The surface covered by this nanobody was a patchwork of helices and loops, mixing small nonpolar side chains, exposed backbone and charged groups. It belonged to the TatD-like 3'-5' ssDNA/RNA exonuclease of Pecten maximus. All structures and binding effects described here came from computation rather than measurement.

Target sequence: MRTQVQGDTRIVVSVGLHPHQVGEGQHLLPFLRCLDNSACGAFGEVGIDLTTNCTCRPRCRDPVACRRGQTEGQEVVLTTVLQRAVVKASLPLVLHCRDGGSGQAAASALKCIRQVPGATELVMHWHCFTGSVEQVQEWERYLPNLYLGVTALSLRTEASRRALREHDSGRLLLESDAPYLVPSGAGEGPNTPWLLGHVLRELAGLRGENPGQLAVVLNTNARRVYSLP

Starting nanobody: QVQLQESGGGLVQAGGSLRLSCAASGSGIRIRFAGWYRQAPGKEREFVATITGSDSTYYADSVKGRFTISRDNAKNTVYLQMNSLKPEDTAVYYCAVLVSYRGDPRYFDRYWGQGTQVTVSS

Predicted complex (target, then binder):
Amino acid sequence: MRTQVQGDTRIVVSVGLHPHQVGEGQHLLPFLRCLDNSACGAFGEVGIDLTTNCTCRPRCRDPVACRRGQTEGQEVVLTTVLQRAVVKASLPLVLHCRDGGSGQAAASALKCIRQVPGATELVMHWHCFTGSVEQVQEWERYLPNLYLGVTALSLRTEASRRALREHDSGRLLLESDAPYLVPSGAGEGPNTPWLLGHVLRELAGLRGENPGQLAVVLNTNARRVYSLP
Amino acid sequence: QVQLQESGGGLVQAGGSLRLSCAASGSGIRIRFAGWYRQAPGKEREFVATITGSDSTYYADSVKGRFTISRDNAKNTVYLQMNSLKPEDTAVYYCAVLVSYRGDPRYFDRYWGQGTQVTVSS
Repeated sequence: MRTQVQGDTRIVVSVGLHPHQVGEGQHLLPFLRCLDNSACGAFGEVGIDLTTNCTCRPRCRDPVACRRGQTEGQEVVLTTVLQRAVVKASLPLVLHCRDGGSGQAAASALKCIRQVPGATELVMHWHCFTGSVEQVQEWERYLPNLYLGVTALSLRTEASRRALREHDSGRLLLESDAPYLVPSGAGEGPNTPWLLGHVLRELAGLRGENPGQLAVVLNTNARRVYSLP
Repeated sequence: QVQLQESGGGLVQAGGSLRLSCAASGSGIRIRFAGWYRQAPGKEREFVATITGSDSTYYADSVKGRFTISRDNAKNTVYLQMNSLKPEDTAVYYCAVLVSYRGDPRYFDRYWGQGTQVTVSS
């Protein structure tokens, strides 16, 4: 669970419950209270992660049943967060989806989003995107405000490299270890070097684009999604 | 720039009604999400009602059945009809909206109103 950090007016506070933590029920009530905090600037990270083992110890007796229960738990939390996000309609949702390439996490997350009235209209940030063109196309049928978060991992996975090669740059976000921090200036300001980092250069190379020009677009996207100056 | 104009607050006796309005002005805008929130003295701001671009509505349990959120897309205005008002409804009411531009959902901004006082006397 993440807590708010008070500081510079450019710091965006997000509140989430990582899918791995869902089985630890003692976190749910404090998490729900954080979601209601008026200082919250984003919802997430939340979502579906099918790449982790169950929490049974010392050994899992029924891996199939445990996987199903884990998935159902993550879906309940995601649905709860979606319901809260709709009542704070201006805030972006940061989605975690991992399944080792099967597409099941993305399908499950989309199912949850479609089941909550109005949630498809939320601003969606697909965190650390490693999906396929086909998964993006399916999501875009229902999610007009979908943004793909690009990390180094996104650029090492063949399916996501294929998707990112030609995806609309106006729907991409560049991600770093320090989430949601924004450069002090717009465009070419003093923070242009951070936008020309390794991930930016590799993404621009993949797309056949000028890194500086791409950075301007990505910075504009981030400012709009997270309501930053 | 989008500007929000809230109106319709005031003093009303318990059991009475008020209608709040929140009008968004700006070139080429469309309201995608809108909501009403309230803050009583000494309390945190709380959710009251939300309406989406597809007209799905959500209400806090404390107002369900008494309040109705609606909108007029031609006027870019969101309304909160408040019936059967109680002293507990006394608060500053804030409108918040997410708007899109030129019919393109990728170009959007968020705005909060300045607040309007609602006072319900016993």

Each variant was made from, and compared with, the best design up to that point, called the reference.

The first edit was F33->I, in the binder's CDR1, where phenylalanine had rested against target E121 and L122. In predicted binding, the variant far outperformed the starting design and became the reference. Isoleucine contacted target G118 and E121. Binder R32 gained a salt bridge to that glutamate while binder S54 lost its hydrogen bonds to it, and binder Y58 traded packing against target P117 for Q83. The smaller, branched side chain may have let the loops settle more favorably.

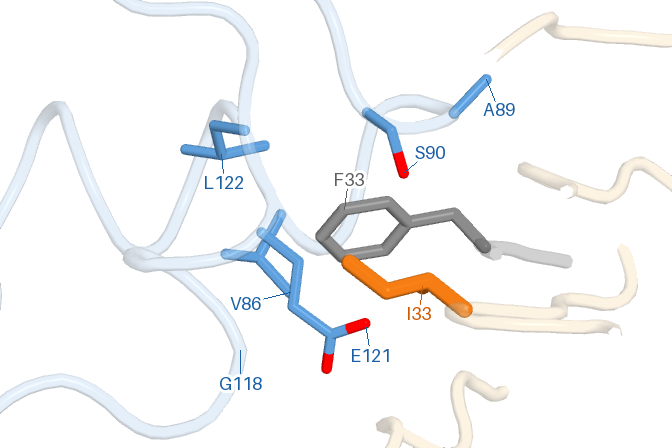
F33->I near target G118, E121 and L122, with the old side chain gray, the new one orange and target residues blue. These views use one predicted model apiece and draw its polar contacts as dashes; the description keeps to bonds found in a majority of the models.

S54->H changed a CDR2 serine that now had no stable contact with the target. The binder ended up with worse predicted binding, and the edit was dropped. Histidine only grazed target E121, so the contacts did not explain the decline.

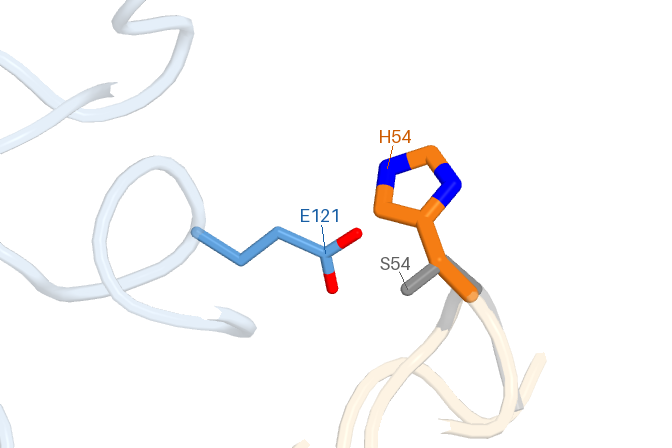
S54->H beside target E121.

T50->K/R110->Y altered a CDR2 threonine that brushed target V86 and V87, together with a CDR3 arginine that lay against target S90 and hydrogen-bonded to S227 and the V225 backbone. Following these edits, computed binding was greatly reduced, and the reference stood. No reliable bound arrangement emerged. A lysine charge beside valines could have been costly, as could losing the arginine's hydrogen bonds, but the pair did not separate these effects.

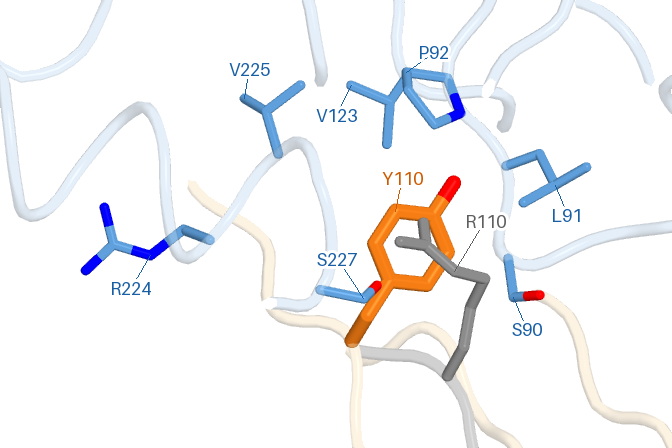
R110->Y with target S90, V225 and S227.

In S56->T/F108->R, the CDR2 serine had touched target P117, and the CDR3 phenylalanine had lain against target E121, P144 and N145. This variant was predicted to bind more tightly and became the reference. Both new residues kept those contacts, and R108 added a salt bridge to target E121 and a hydrogen bond from its own backbone to target N145. Arginine can pack with its long stem while pairing its charged tip with an acid, which plausibly helped, although the threonine's share was not isolated.

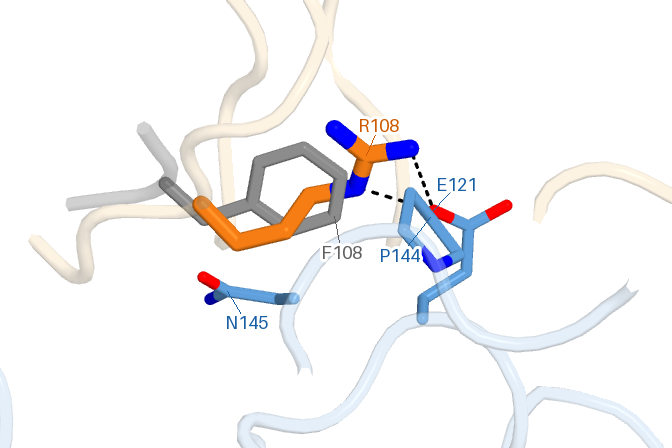
F108->R among target E121, P144 and N145.

S54->D placed an acid at the CDR2 serine, which still lacked a steady partner. Modelled binding after the edit was on par with that of the reference, so serine stayed. Aspartate made only glancing contact with target P117, suggesting that it sat too far toward the rim to matter much.

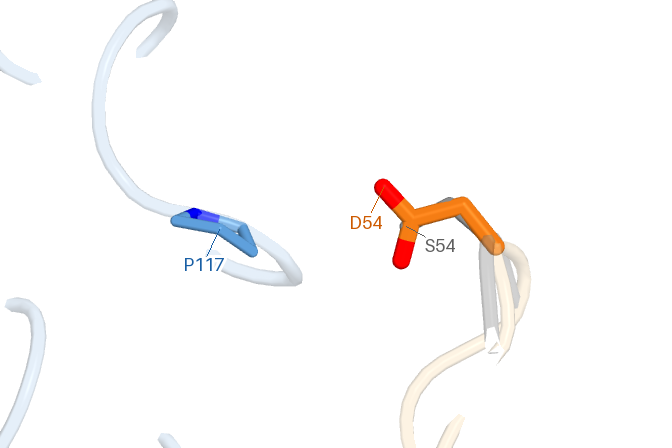
S54->D beside target P117.

Y58->M/R110->Y replaced the CDR2 tyrosine that contacted target Q83 and V87 and hydrogen-bonded to the P117 backbone, along with the arginine that met target S90 and S227. When the pair was introduced, predicted binding declined sharply, and neither edit was kept. Methionine lay against target V86 and V87 and the new tyrosine against A89 and S90, but both positions lost their hydrogen bonds. Binder T52 gained contact with target P117, while binder Y37 and T50 let go of target A89 and V87, respectively. Packing alone apparently could not replace the polar contacts.

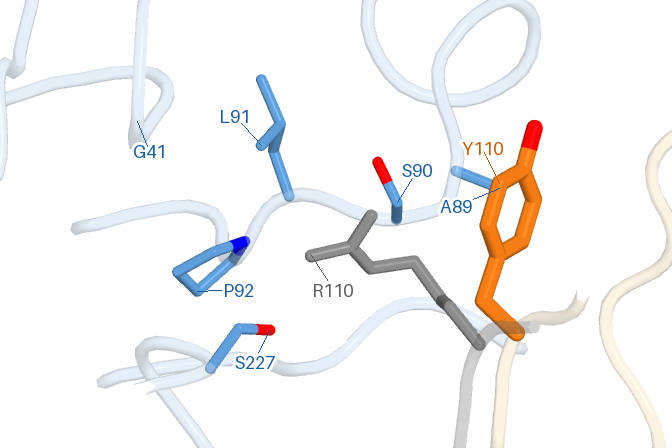
R110->Y with target A89, S90 and S227.

T56->S/R108->W restored serine at the position touching target P117 and exchanged the arginine that engaged target E121, P144 and N145. The variant underperformed the reference by a wide margin in predicted binding and was set aside. It could not be placed on the target with confidence. Since serine had been tolerated in earlier designs, the bulky, uncharged tryptophan was the likelier cause.

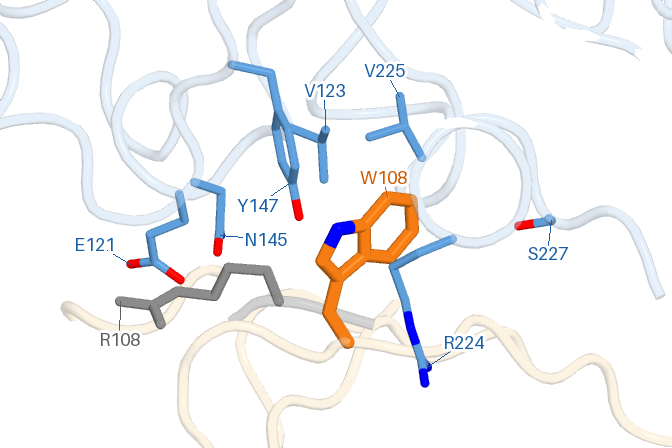
R108->W near target E121, N145 and Y147.

Y107->R/R110->E changed two CDR3 residues: a tyrosine lying against target R171 and R224, and the arginine at target S90 and S227. The binder ended up far worse in modelled binding, and the reference was retained. There was no dependable complex to inspect. An arginine at 107 might have been repelled by the two target arginines, while glutamate at 110 reversed the charge and removed a hydrogen-bond donor.

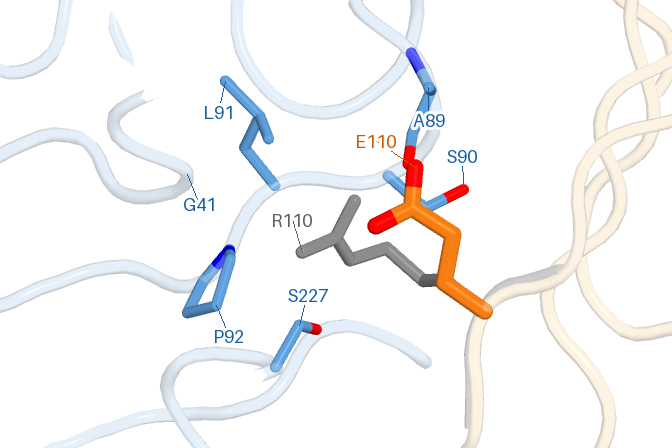
R110->E laid onto the reference's pose, near target S90, P92 and S227.

T52->L/R108->N replaced a CDR2 threonine resting on target G118 and the arginine paired with target E121. Following these edits, predicted binding was much reduced, and both were discarded. The bound geometry was uncertain. Leucine may have crowded the target's glycine loop, and the short, neutral asparagine could not have preserved the salt bridge.

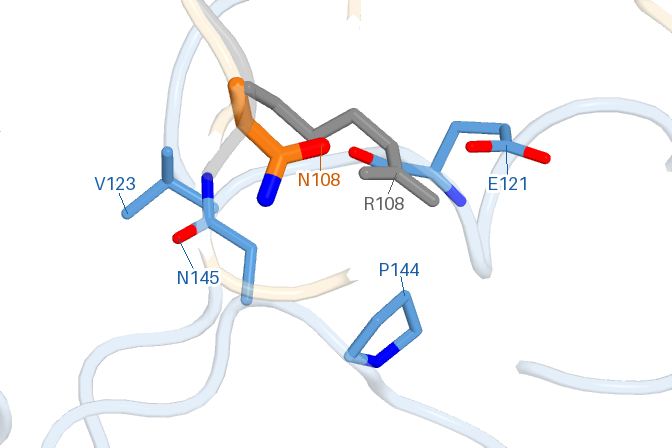
R108->N superimposed on the reference's pose, with target E121, P144 and N145.

R110->W changed only the arginine that leaned on target S90 and hydrogen-bonded to S227. This binder was expected to hold the target far more loosely and was not carried forward. Although it yielded no trustworthy pose, the single edit showed that position 110 was sensitive in its own right. A rigid indole probably could not reproduce the reach and bonding geometry of arginine.

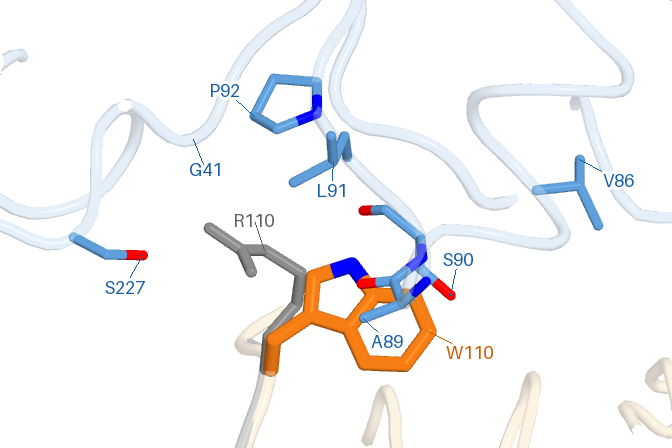
R110->W overlaid on the reference's pose, beside target A89, S90 and S227.

R110->L put a smaller hydrophobic residue in place of the same arginine at target S90 and S227. Computed binding after the edit was far worse than that of the reference, which remained in place. Leucine still touched target S90 but could not bond to S227. Binder Y37 also lost its packing and hydrogen bond with target A89, and binder T50 lost target V87. The arginine therefore seemed to help seat other parts of the interface.

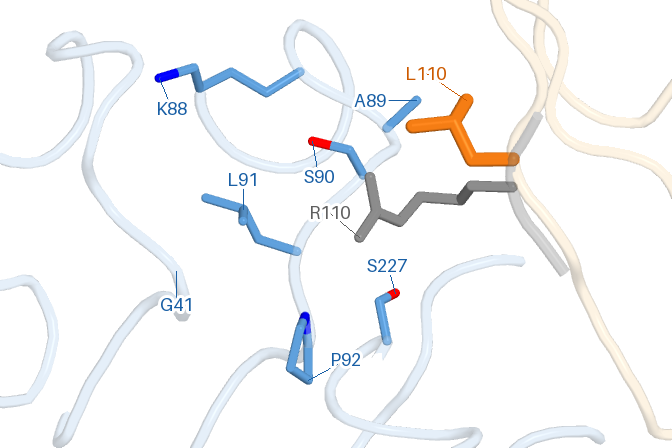
R110->L among target A89, S90 and S227.

I33->V/R110->Q shortened the CDR1 residue touching target G118 and E121 and substituted a neutral amide for the arginine at target S90 and S227. When these edits entered the reference, predicted binding fell steeply, so neither was adopted. No convincing bound structure was obtained. Glutamine can donate hydrogen bonds but may have lacked the necessary length or charge, and the effect of valine alone remained unknown.

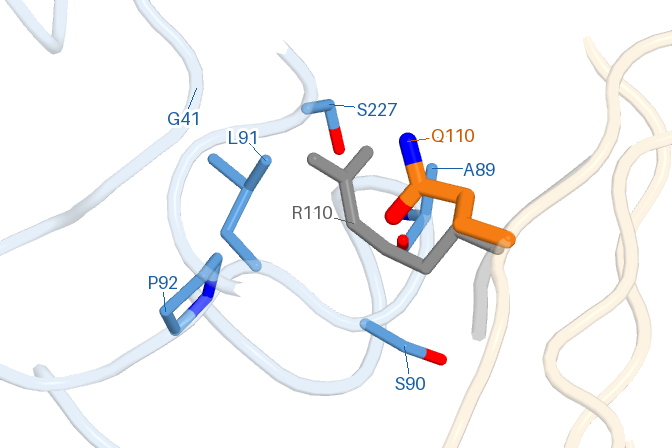
R110->Q laid onto the reference's pose, with target S90, P92 and S227.

R110->S left a small hydroxyl side chain where arginine had reached target S90 and S227. The variant fell far short of the reference in modelled binding, and arginine was kept. Serine merely brushed target A89. Binder R108 gained a hydrogen bond to the backbone of target E121, but binder Y37 lost target A89 and binder Y58 lost target Q83. Polarity without reach was apparently insufficient.

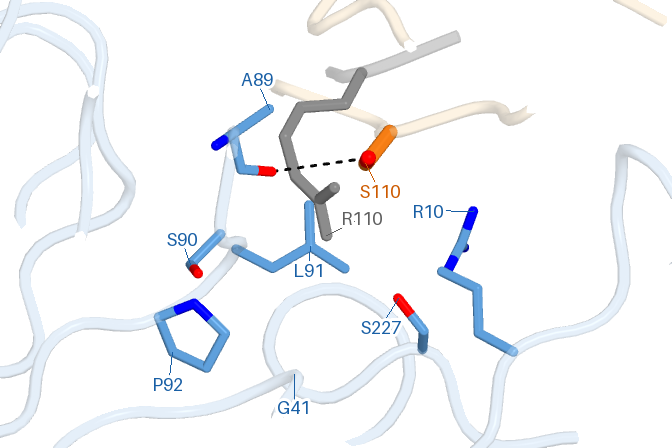
R110->S near target A89, S90 and S227.

Y58->P removed the CDR2 tyrosine that covered target Q83 and V87 and bonded to the P117 backbone. The binder ended up with much weaker predicted binding, and the edit was rejected. Its placement on the target was unresolved. Like methionine, proline lacked the aromatic ring and hydroxyl, and it may also have distorted the binder's strand.

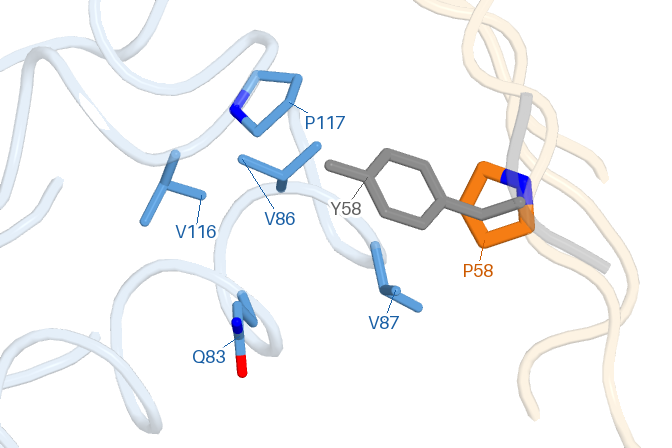
Y58->P with target Q83, V87 and P117.

The best design overall carried F33->I/S56->T/F108->R. It was predicted to bind far better than the starting nanobody, with moderate confidence in the modelled interface.

Final sequence: QVQLQESGGGLVQAGGSLRLSCAASGSGIRIRIAGWYRQAPGKEREFVATITGSDTTYYADSVKGRFTISRDNAKNTVYLQMNSLKPEDTAVYYCAVLVSYRGDPRYRDRYWGQGTQVTVSS

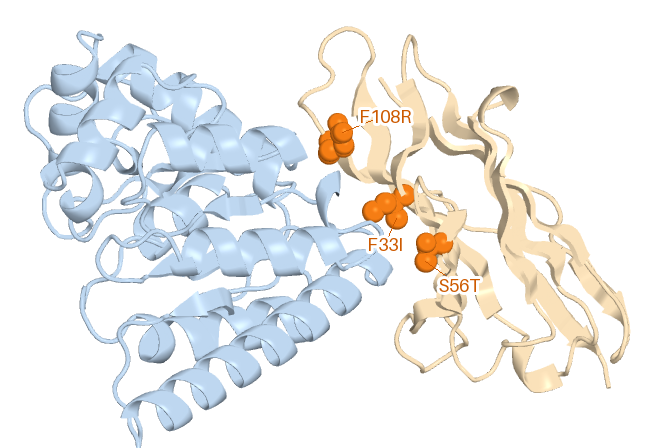
The whole final complex, with the target pale blue, the binder pale orange and the side chains that differ from the start as orange spheres.

Taken together, the predictions favored a binder that met target E121 with a compact hydrophobic residue at position 33 and arginines at 32 and 108, the latter introduced alongside threonine at 56. They favored keeping tyrosine at binder position 58, where it combined packing with a hydrogen bond to the target backbone. Around these, binder Y37, F47 and T50 gathered on target V87, while binder R106 formed salt bridges with target E140 and D168, and binder D109 with target R224, though none of these binder residues was tested alone.

The best-supported preference was for arginine at binder position 110, long enough to lie along target S90 and bond to S227. Every variant that replaced it, whether with an aromatic, aliphatic, polar or acidic residue, was predicted to bind far worse. The predictions also disfavored proline at binder position 58 and histidine at 54, where aspartate made little difference. On the weaker evidence of paired edits, they argued against positive charge at binder positions 50 and 107, extra bulk at 52, and tryptophan or asparagine at 108.